Q: The target is a bacterial HPt domain-containing protein, and the binder is a nanobody, numbered sequentially along its chain.

Target: MGQIWTIDDLADRGFVVEDGLEMCAGDEELYLEVLEEALAEGEEKIPLLRRLYEQKDYEGYLVEVHGLKNAMRSIGANHLSEAAKIQEFAVKEQTYEKIDENVEALLLEYQDVVDTLKELFRS

Starting binder: EVQLVESGGGLVQAGESLRLSCAASGSTSGIRVMGWYRQPPGKQREGVAAINTRGRTLYAESVKGRFAISKANAKNTVYLQMNSLRPEDTAVYYCKVQIGFVSYWGQGTQVTVSS

The two are predicted to dock like this:
Amino acid sequence: MGQIWTIDDLADRGFVVEDGLEMCAGDEELYLEVLEEALAEGEEKIPLLRRLYEQKDYEGYLVEVHGLKNAMRSIGANHLSEAAKIQEFAVKEQTYEKIDENVEALLLEYQDVVDTLKELFRS
Amino acid sequence: EVQLVESGGGLVQAGESLRLSCAASGSTSGIRVMGWYRQPPGKQREGVAAINTRGRTLYAESVKGRFAISKANAKNTVYLQMNSLRPEDTAVYYCKVQIGFVSYWGQGTQVTVSS
Repeated sequence: MGQIWTIDDLADRGFVVEDGLEMCAGDEELYLEVLEEALAEGEEKIPLLRRLYEQKDYEGYLVEVHGLKNAMRSIGANHLSEAAKIQEFAVKEQTYEKIDENVEALLLEYQDVVDTLKELFRS
Repeated sequence: EVQLVESGGGLVQAGESLRLSCAASGSTSGIRVMGWYRQPPGKQREGVAAINTRGRTLYAESVKGRFAISKANAKNTVYLQMNSLRPEDTAVYYCKVQIGFVSYWGQGTQVTVSS
């Protein structure tokens, strides 16, 4: 049952590992460091995003989804990066219905990414 | 496209339970998230519960511990078990699915909880 996780196992969870490695110039050790930073950031940013959305602090929410878009792209979590980009665009256009419709899906996916990274670093 | 058919709404007394169902049909491949939203009288529509393809759930704080979302993948059906209902749960409940980044909505089903 205690399977050891590797970077390649991320692909089974929807990461485009080749893209993340390319952002790190193919350096696996650097990629692992970036992944570990993404884990730590995600543990803090998920509750932050929820609070900002619930408080309708769209200026703060914009900052955080902009950062999420970039952070997820850098590690190959491309679907979540695109979800964050859509949220960023919706804030800039003030299309709040689009924010309301998609925030739960974004938070669920972000938690899945964080849990995947936890598995990688706890094995 | 995708059609959503909700059922299970009705009038109940406070403290009773209801179970909502929502069946998705049509072009249902690629559903990533299914969920329930509600619109109380005179208020904006709000999220109630959501579930993704991995089974992870999210609940509004006001329903946590009382409501349970679940799904039957073979039927593309999502359920909302609503226990310990309160008058403030009175609302039109909407099913939503997300395919890619597009949301599809049901027509809504009325839930009324009398004291």

How does the binder sit?

A: It lies across an acidic, helical face. In its CDR1, R32 meets target H79 and E109, and V33 rests on target A105. In CDR2, N52, R54 and R56 converge on target D112, with L58 nearby. In CDR3, F101 covers target H79, E82, A83 and I86, while K96 and Q98 hydrogen-bond to the backbone of target E101 and to N102, respectively. Framework Y37 and W105 touch target E104 and E101. All structures and outcomes here are computed, not measured.

Q: Call the best design so far the incumbent. What is the expected outcome of the binder edit F101Y?

A: Binding is likely impaired. Tyrosine keeps phenylalanine's packing on target H79, E82, A83 and I86 and adds a hydrogen bond to H79. The contacts don't explain the loss, though shedding water from the hydroxyl may cost more than that bond repays.

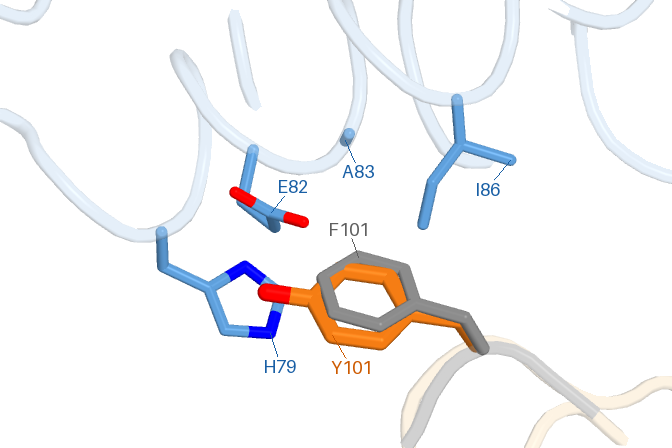
F101Y beside target H79, E82, A83 and I86, with the old side chain gray, the new one orange and target residues blue. In every panel, a dashed line is a polar contact in that particular model; the discussion ignores those that don't recur across predictions.

Q: True or false: with V33S/F101Y, the binder no longer binds as well as the incumbent.

A: True, predicted binding is far weaker, and no reliable pose emerges. F101Y alone does less harm, which implicates V33S, at least in this pairing. Small, polar serine probably cannot replace valine's hydrophobic contact with target A105.

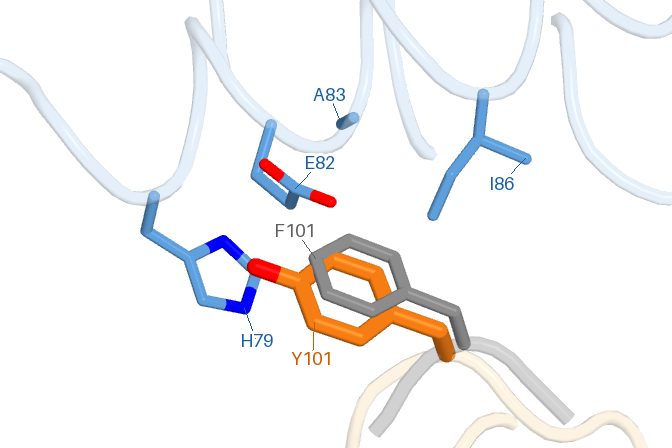
F101Y with target H79, E82, A83 and I86.

Q: Does Q98D/F101Y enhance binding?

A: No, it is predicted to reduce binding sharply, leaving the placement uncertain. The drop exceeds that of F101Y alone. Binder Q98 donates or accepts a hydrogen bond at target N102, whereas aspartate is shorter and brings negative charge to an acidic surface.

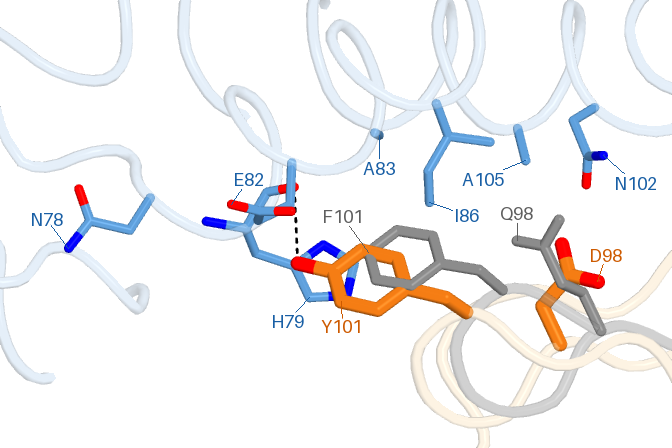
Q98D/F101Y among target H79, E82, I86, N102 and A105.

Q: True or false: relative to the incumbent, R54L/F101L would favor binding.

A: False; it is expected to disfavor binding strongly, with no dependable pose. Leucine cannot make binder R54's salt bridge to target D112, nor offer F101's flat ring to the patch around target A83. Either loss could matter.

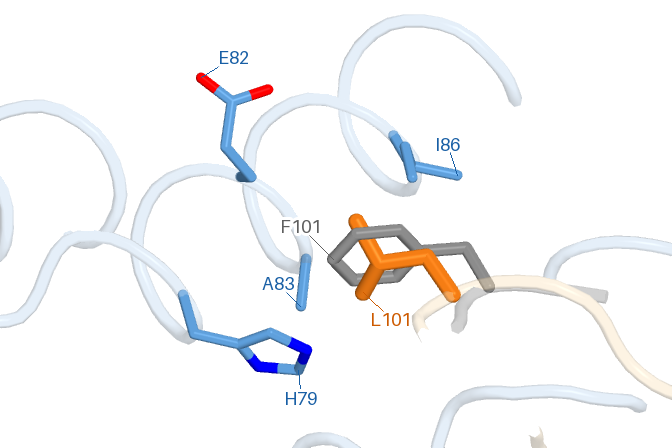
F101L against target H79, E82, A83 and I86.

Q: Claim: L58A/S103G and the incumbent bind about equally. True or false?

A: False; the variant is predicted to bind far worse and has no settled position. Alanine trims the side chain that lies on target E104 and L108. Binder S103 only grazes target E101 and N102, but glycine might loosen CDR3. The effects cannot be separated.

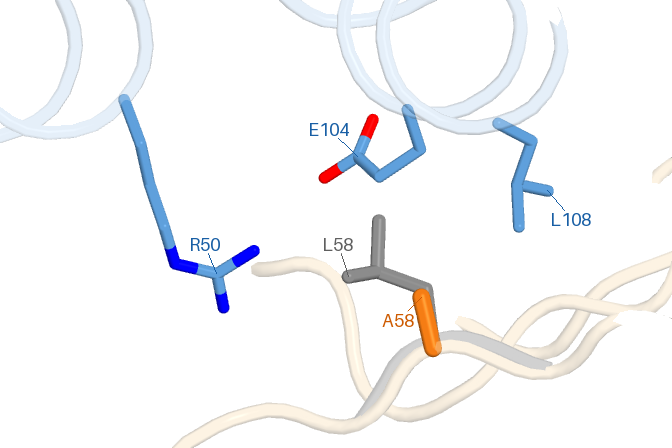
L58A, overlaid on the earlier pose, near target R50, E104 and L108.

Q: What is expected of Q98A?

A: Binding is likely much impaired, and the pose becomes unreliable. This lone edit removes the amide that bonds to target N102. Together with the aspartate result, it suggests that glutamine's reach and neutral polar tip matter here.

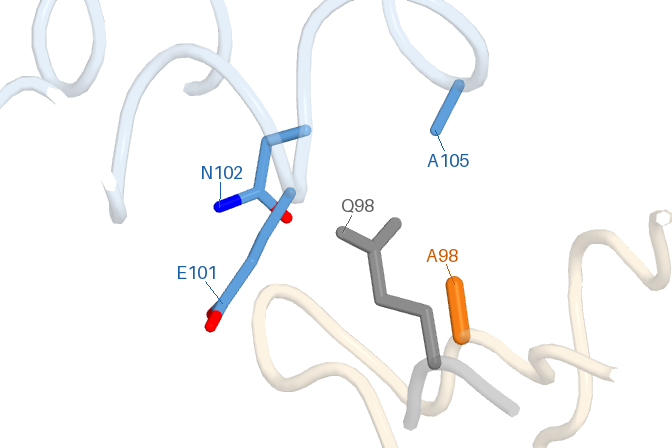
Q98A near target E101, N102 and A105.

Q: True or false: with I51F, the binder no longer matches the incumbent.

A: True, it is predicted to bind less well. Both isoleucine and phenylalanine just brush target L108, so the contacts offer no explanation. The larger ring may disturb the binder's own packing beneath CDR2.

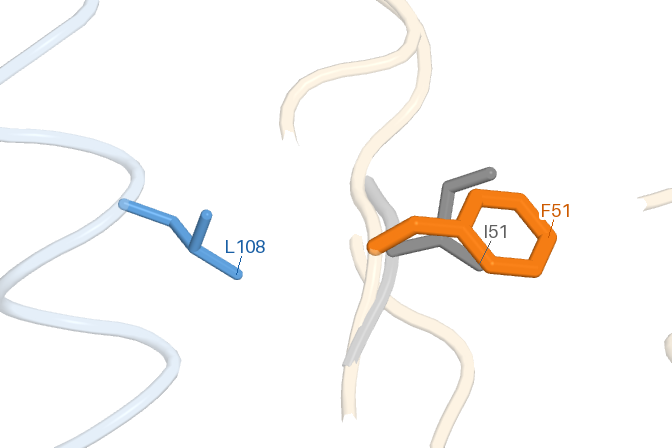
I51F beside target L108.

Q: Does R56H/L58D enhance binding?

A: No, predicted binding is about unaltered, and the incumbent stays. Histidine replaces arginine's salt bridges to target D112 and D115 with hydrogen bonds. Binder D58 pairs with target R50 but sits close to the like-charged target E104. Elsewhere, binder R45 gains a salt bridge to target E101. Gains and losses plausibly cancel.

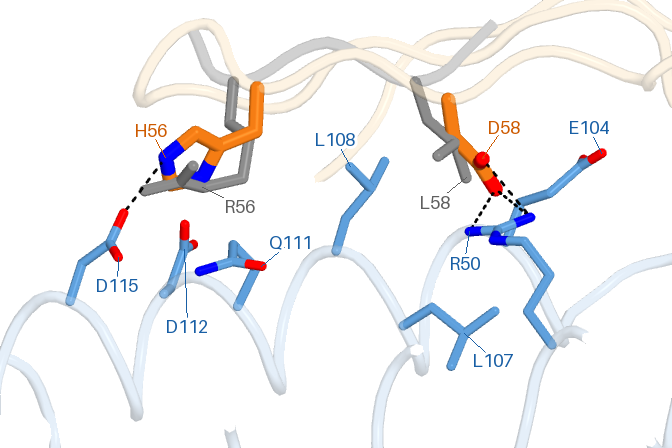
R56H/L58D among target R50, E104, L108, Q111, D112 and D115.

Q: True or false: N52L/S103K would favor binding.

A: False; binding is expected to fall steeply, with no trustworthy pose. Leucine cannot keep binder N52's hydrogen bond to target D112. Lysine might seem suited to target E101, but it is much longer than serine. Either edit could be responsible.

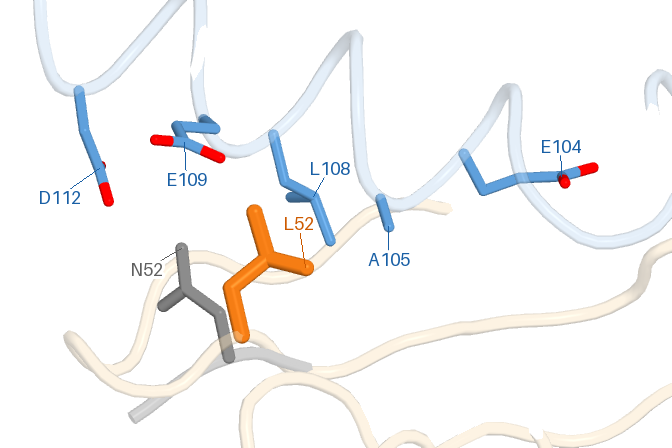
N52L, overlaid on the earlier pose, near target L108, E109 and D112.

Q: Claim: N52E/S103Q binds about as well as the incumbent. True or false?

A: False; it is modelled as far worse and cannot be placed with confidence. Glutamate puts a negative charge where asparagine bonds to target D112, so repulsion is plausible. Glutamine also lengthens binder position 103, so the cause remains open.

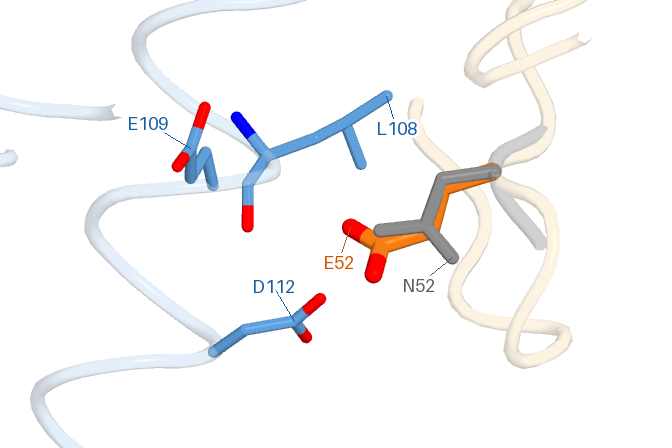
N52E, overlaid on the earlier pose, near target L108, E109 and D112.

Q: What is the expected outcome of S103R?

A: Binding is likely much impaired, with no clear docking position. Serine's light touch on target E101 and N102 doesn't account for so large an effect. Arginine may be too bulky here, however suitable its charge. A change at 103 alone can thus do the damage, which clouds the earlier pairs involving it.

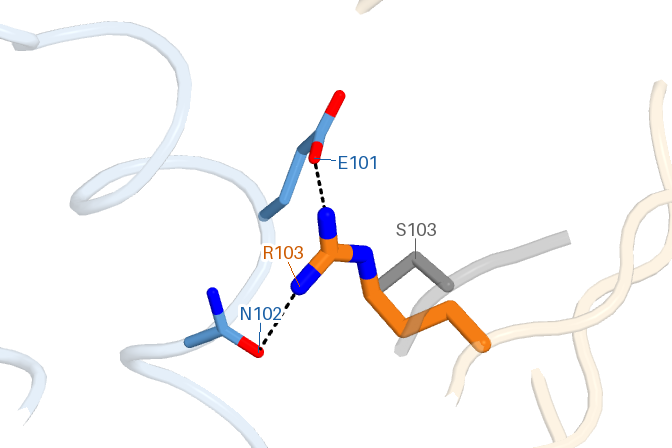
S103R beside target E101 and N102.

Q: True or false: with R54K/F101L, the binder falls short of the incumbent.

A: True, by a wide margin in the prediction, and the pose is uncertain. Lysine preserves the charge that pairs with target D112, yet fares like leucine at 54. Suspicion falls on the shared F101L and its lost aromatic surface, though that edit is never tested alone.

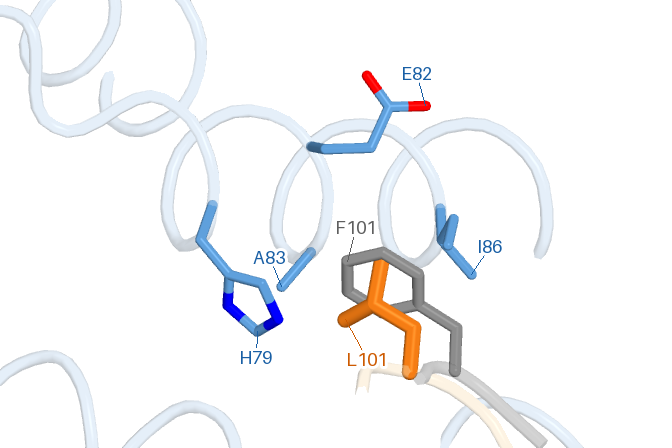
F101L facing target H79, E82, A83 and I86.

Q: Does G100E enhance binding?

A: Yes, it is predicted to, and this design becomes the incumbent. Glycine has no lasting target contact, and glutamate only skims target H79, which hardly explains the gain. Replacing flexible glycine may steady CDR3 next to binder F101.

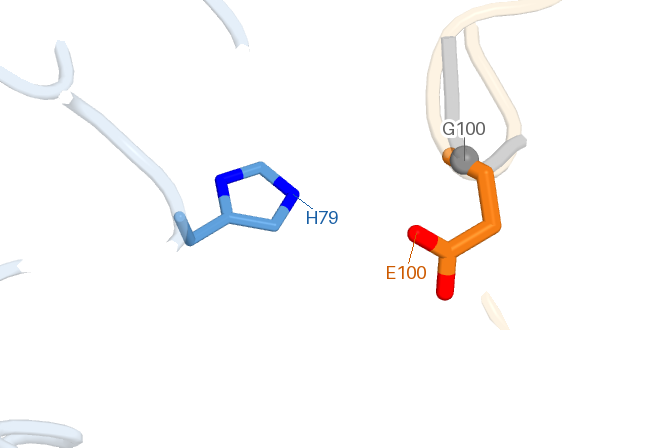
G100E near target H79.

Q: True or false: relative to this incumbent, R56S/L58I would favor binding.

A: False; it is expected to disfavor binding. Serine hydrogen-bonds to target D112 but gives up arginine's salt bridges, its reach to D115 and its packing on L108 and Q111. Isoleucine keeps leucine's contact with target L107 and L108 but loses E104. The thinner coverage probably explains the decline.

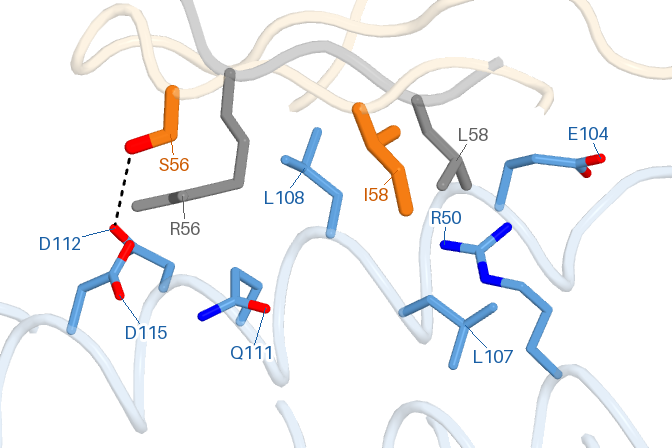
R56S/L58I among target E104, L107, L108, Q111, D112 and D115.

Q: Claim: R54N/L58W and the incumbent bind about equally. True or false?

A: False; the variant is predicted to bind better and takes over, retaining G100E. Asparagine trades arginine's salt bridge to target D112 for a hydrogen bond, and removes a positive charge from beside target R13. Tryptophan leaves leucine's contacts with target L107 and L108 to lie against R50 and E104, hydrogen-bonding to the latter. Both changes look helpful, but neither is isolated.

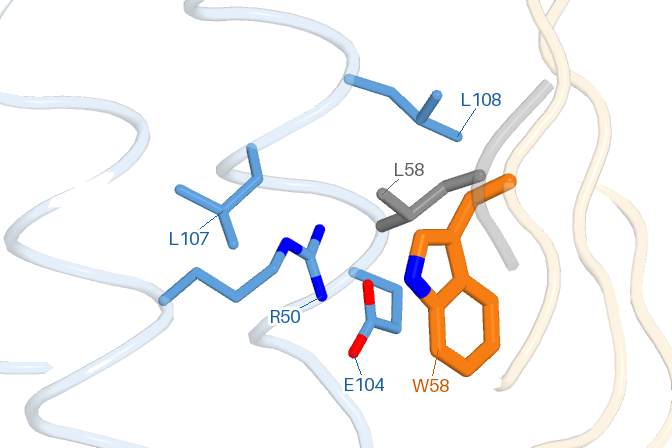
L58W with target R50, E104, L107 and L108.

Q: What is expected when S29F/S103N is added?

A: Binding is likely improved, and both edits join the incumbent. Binder position 29 has no steady target contact before or after. At 103, asparagine turns serine's glancing touch into a hydrogen bond with target N102, and binder R45 gains salt bridges to target E97 and E101. A compact amide seems to fit, though an indirect contribution from S29F remains possible.

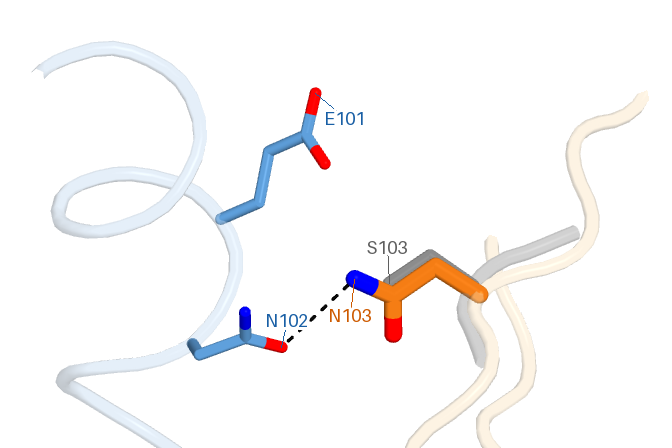
S103N beside target E101 and N102.

Q: True or false: with R56F, the binder no longer binds as well as the incumbent.

A: True, predicted binding is weaker. The ring lies on target Q111, D112 and D115 but cannot form arginine's salt bridges. Binder Y37 and A50 gain contact with target E104, while binder W58 loses its hydrogen bond there, and V33 leaves target A105. The aspartates apparently prefer a polar partner that reaches both.

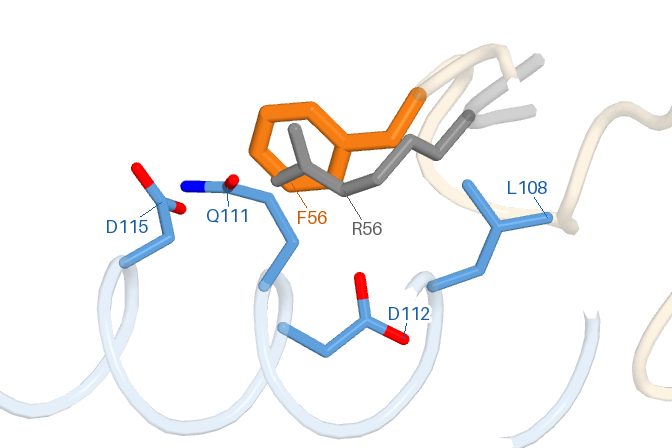
R56F against target L108, Q111, D112 and D115.

Q: Does I51V/K96Y enhance binding?

A: No, it is predicted to reduce binding. Valine loses a faint touch on target L108, and tyrosine loses lysine's hydrogen bond to the backbone of target E101. Binder Y37 and N103 find new backbone partners, but R45's salt bridges and N103's bond to target N102 disappear. That rearrangement suggests K96Y matters more, without proving it.

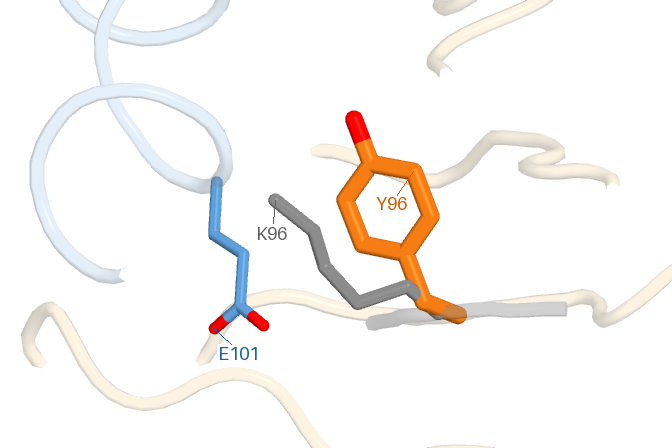
K96Y near target E101.

Q: True or false: N52H/N103I would favor binding.

A: False; it is expected to disfavor binding heavily, with no credible pose. Histidine enlarges the residue that rests on target L108 and bonds to D112, while isoleucine cannot keep the hydrogen bond to target N102. Either could unseat the binder.

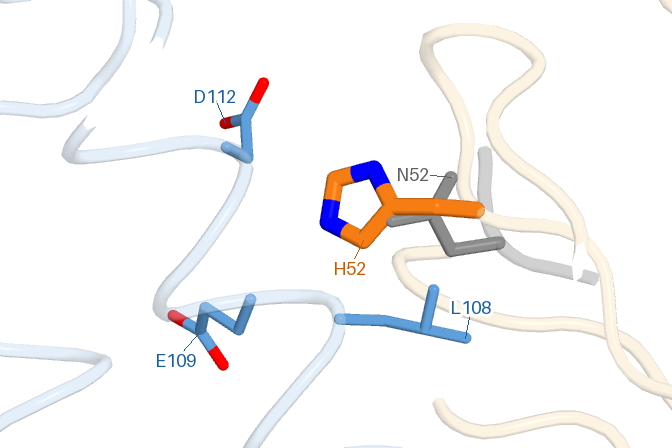
N52H near target L108, E109 and D112.

Q: Which design is best overall?

A: The one carrying S29F/R54N/L58W/G100E/S103N. It is predicted to bind far better than the start, with a confidently modelled interface.

Final binder: EVQLVESGGGLVQAGESLRLSCAASGSTFGIRVMGWYRQPPGKQREGVAAINTNGRTWYAESVKGRFAISKANAKNTVYLQMNSLRPEDTAVYYCKVQIEFVNYWGQGTQVTVSS

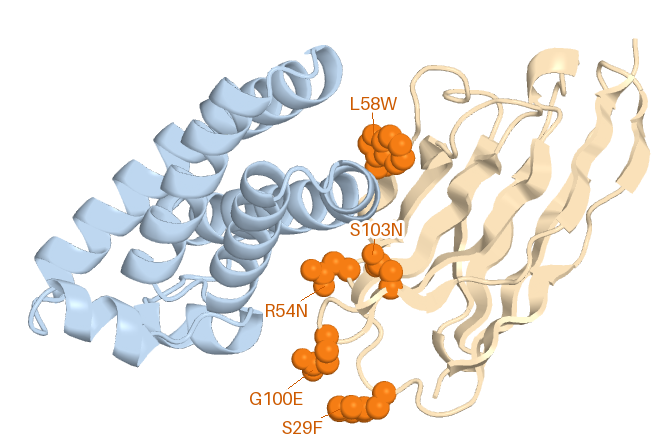
The final complex, with the target pale blue, the binder pale orange and the side chains that differ from the start as orange spheres.

Q: What does this target want from a binder?

A: The predictions favor well-sized polar groups along its acidic helices, with aromatic packing on either side. Binder F101 suits the patch around target A83 and I86, and V33 suits target A105. Binder Q98 and N103 offer neutral amides to target N102, while K96 and R45 engage target E101. Around target D112, the favored set is binder N52, N54 and R56, with the arginine also reaching D115. Binder W58 spans target R50 and E104, and R32, never varied, links target H79 and E109. Glutamate at binder position 100 is favored despite little contact.

The predictions argue against shortening binder Q98, adding a hydroxyl at 101, or placing arginine at 103 or phenylalanine at 51 or 56. Replacing V33, N52 or K96, or putting leucine at 101, also looks risky, though that evidence comes only from paired edits. Positive charge alone is not enough on this acidic face: the side chain apparently has to fit as well.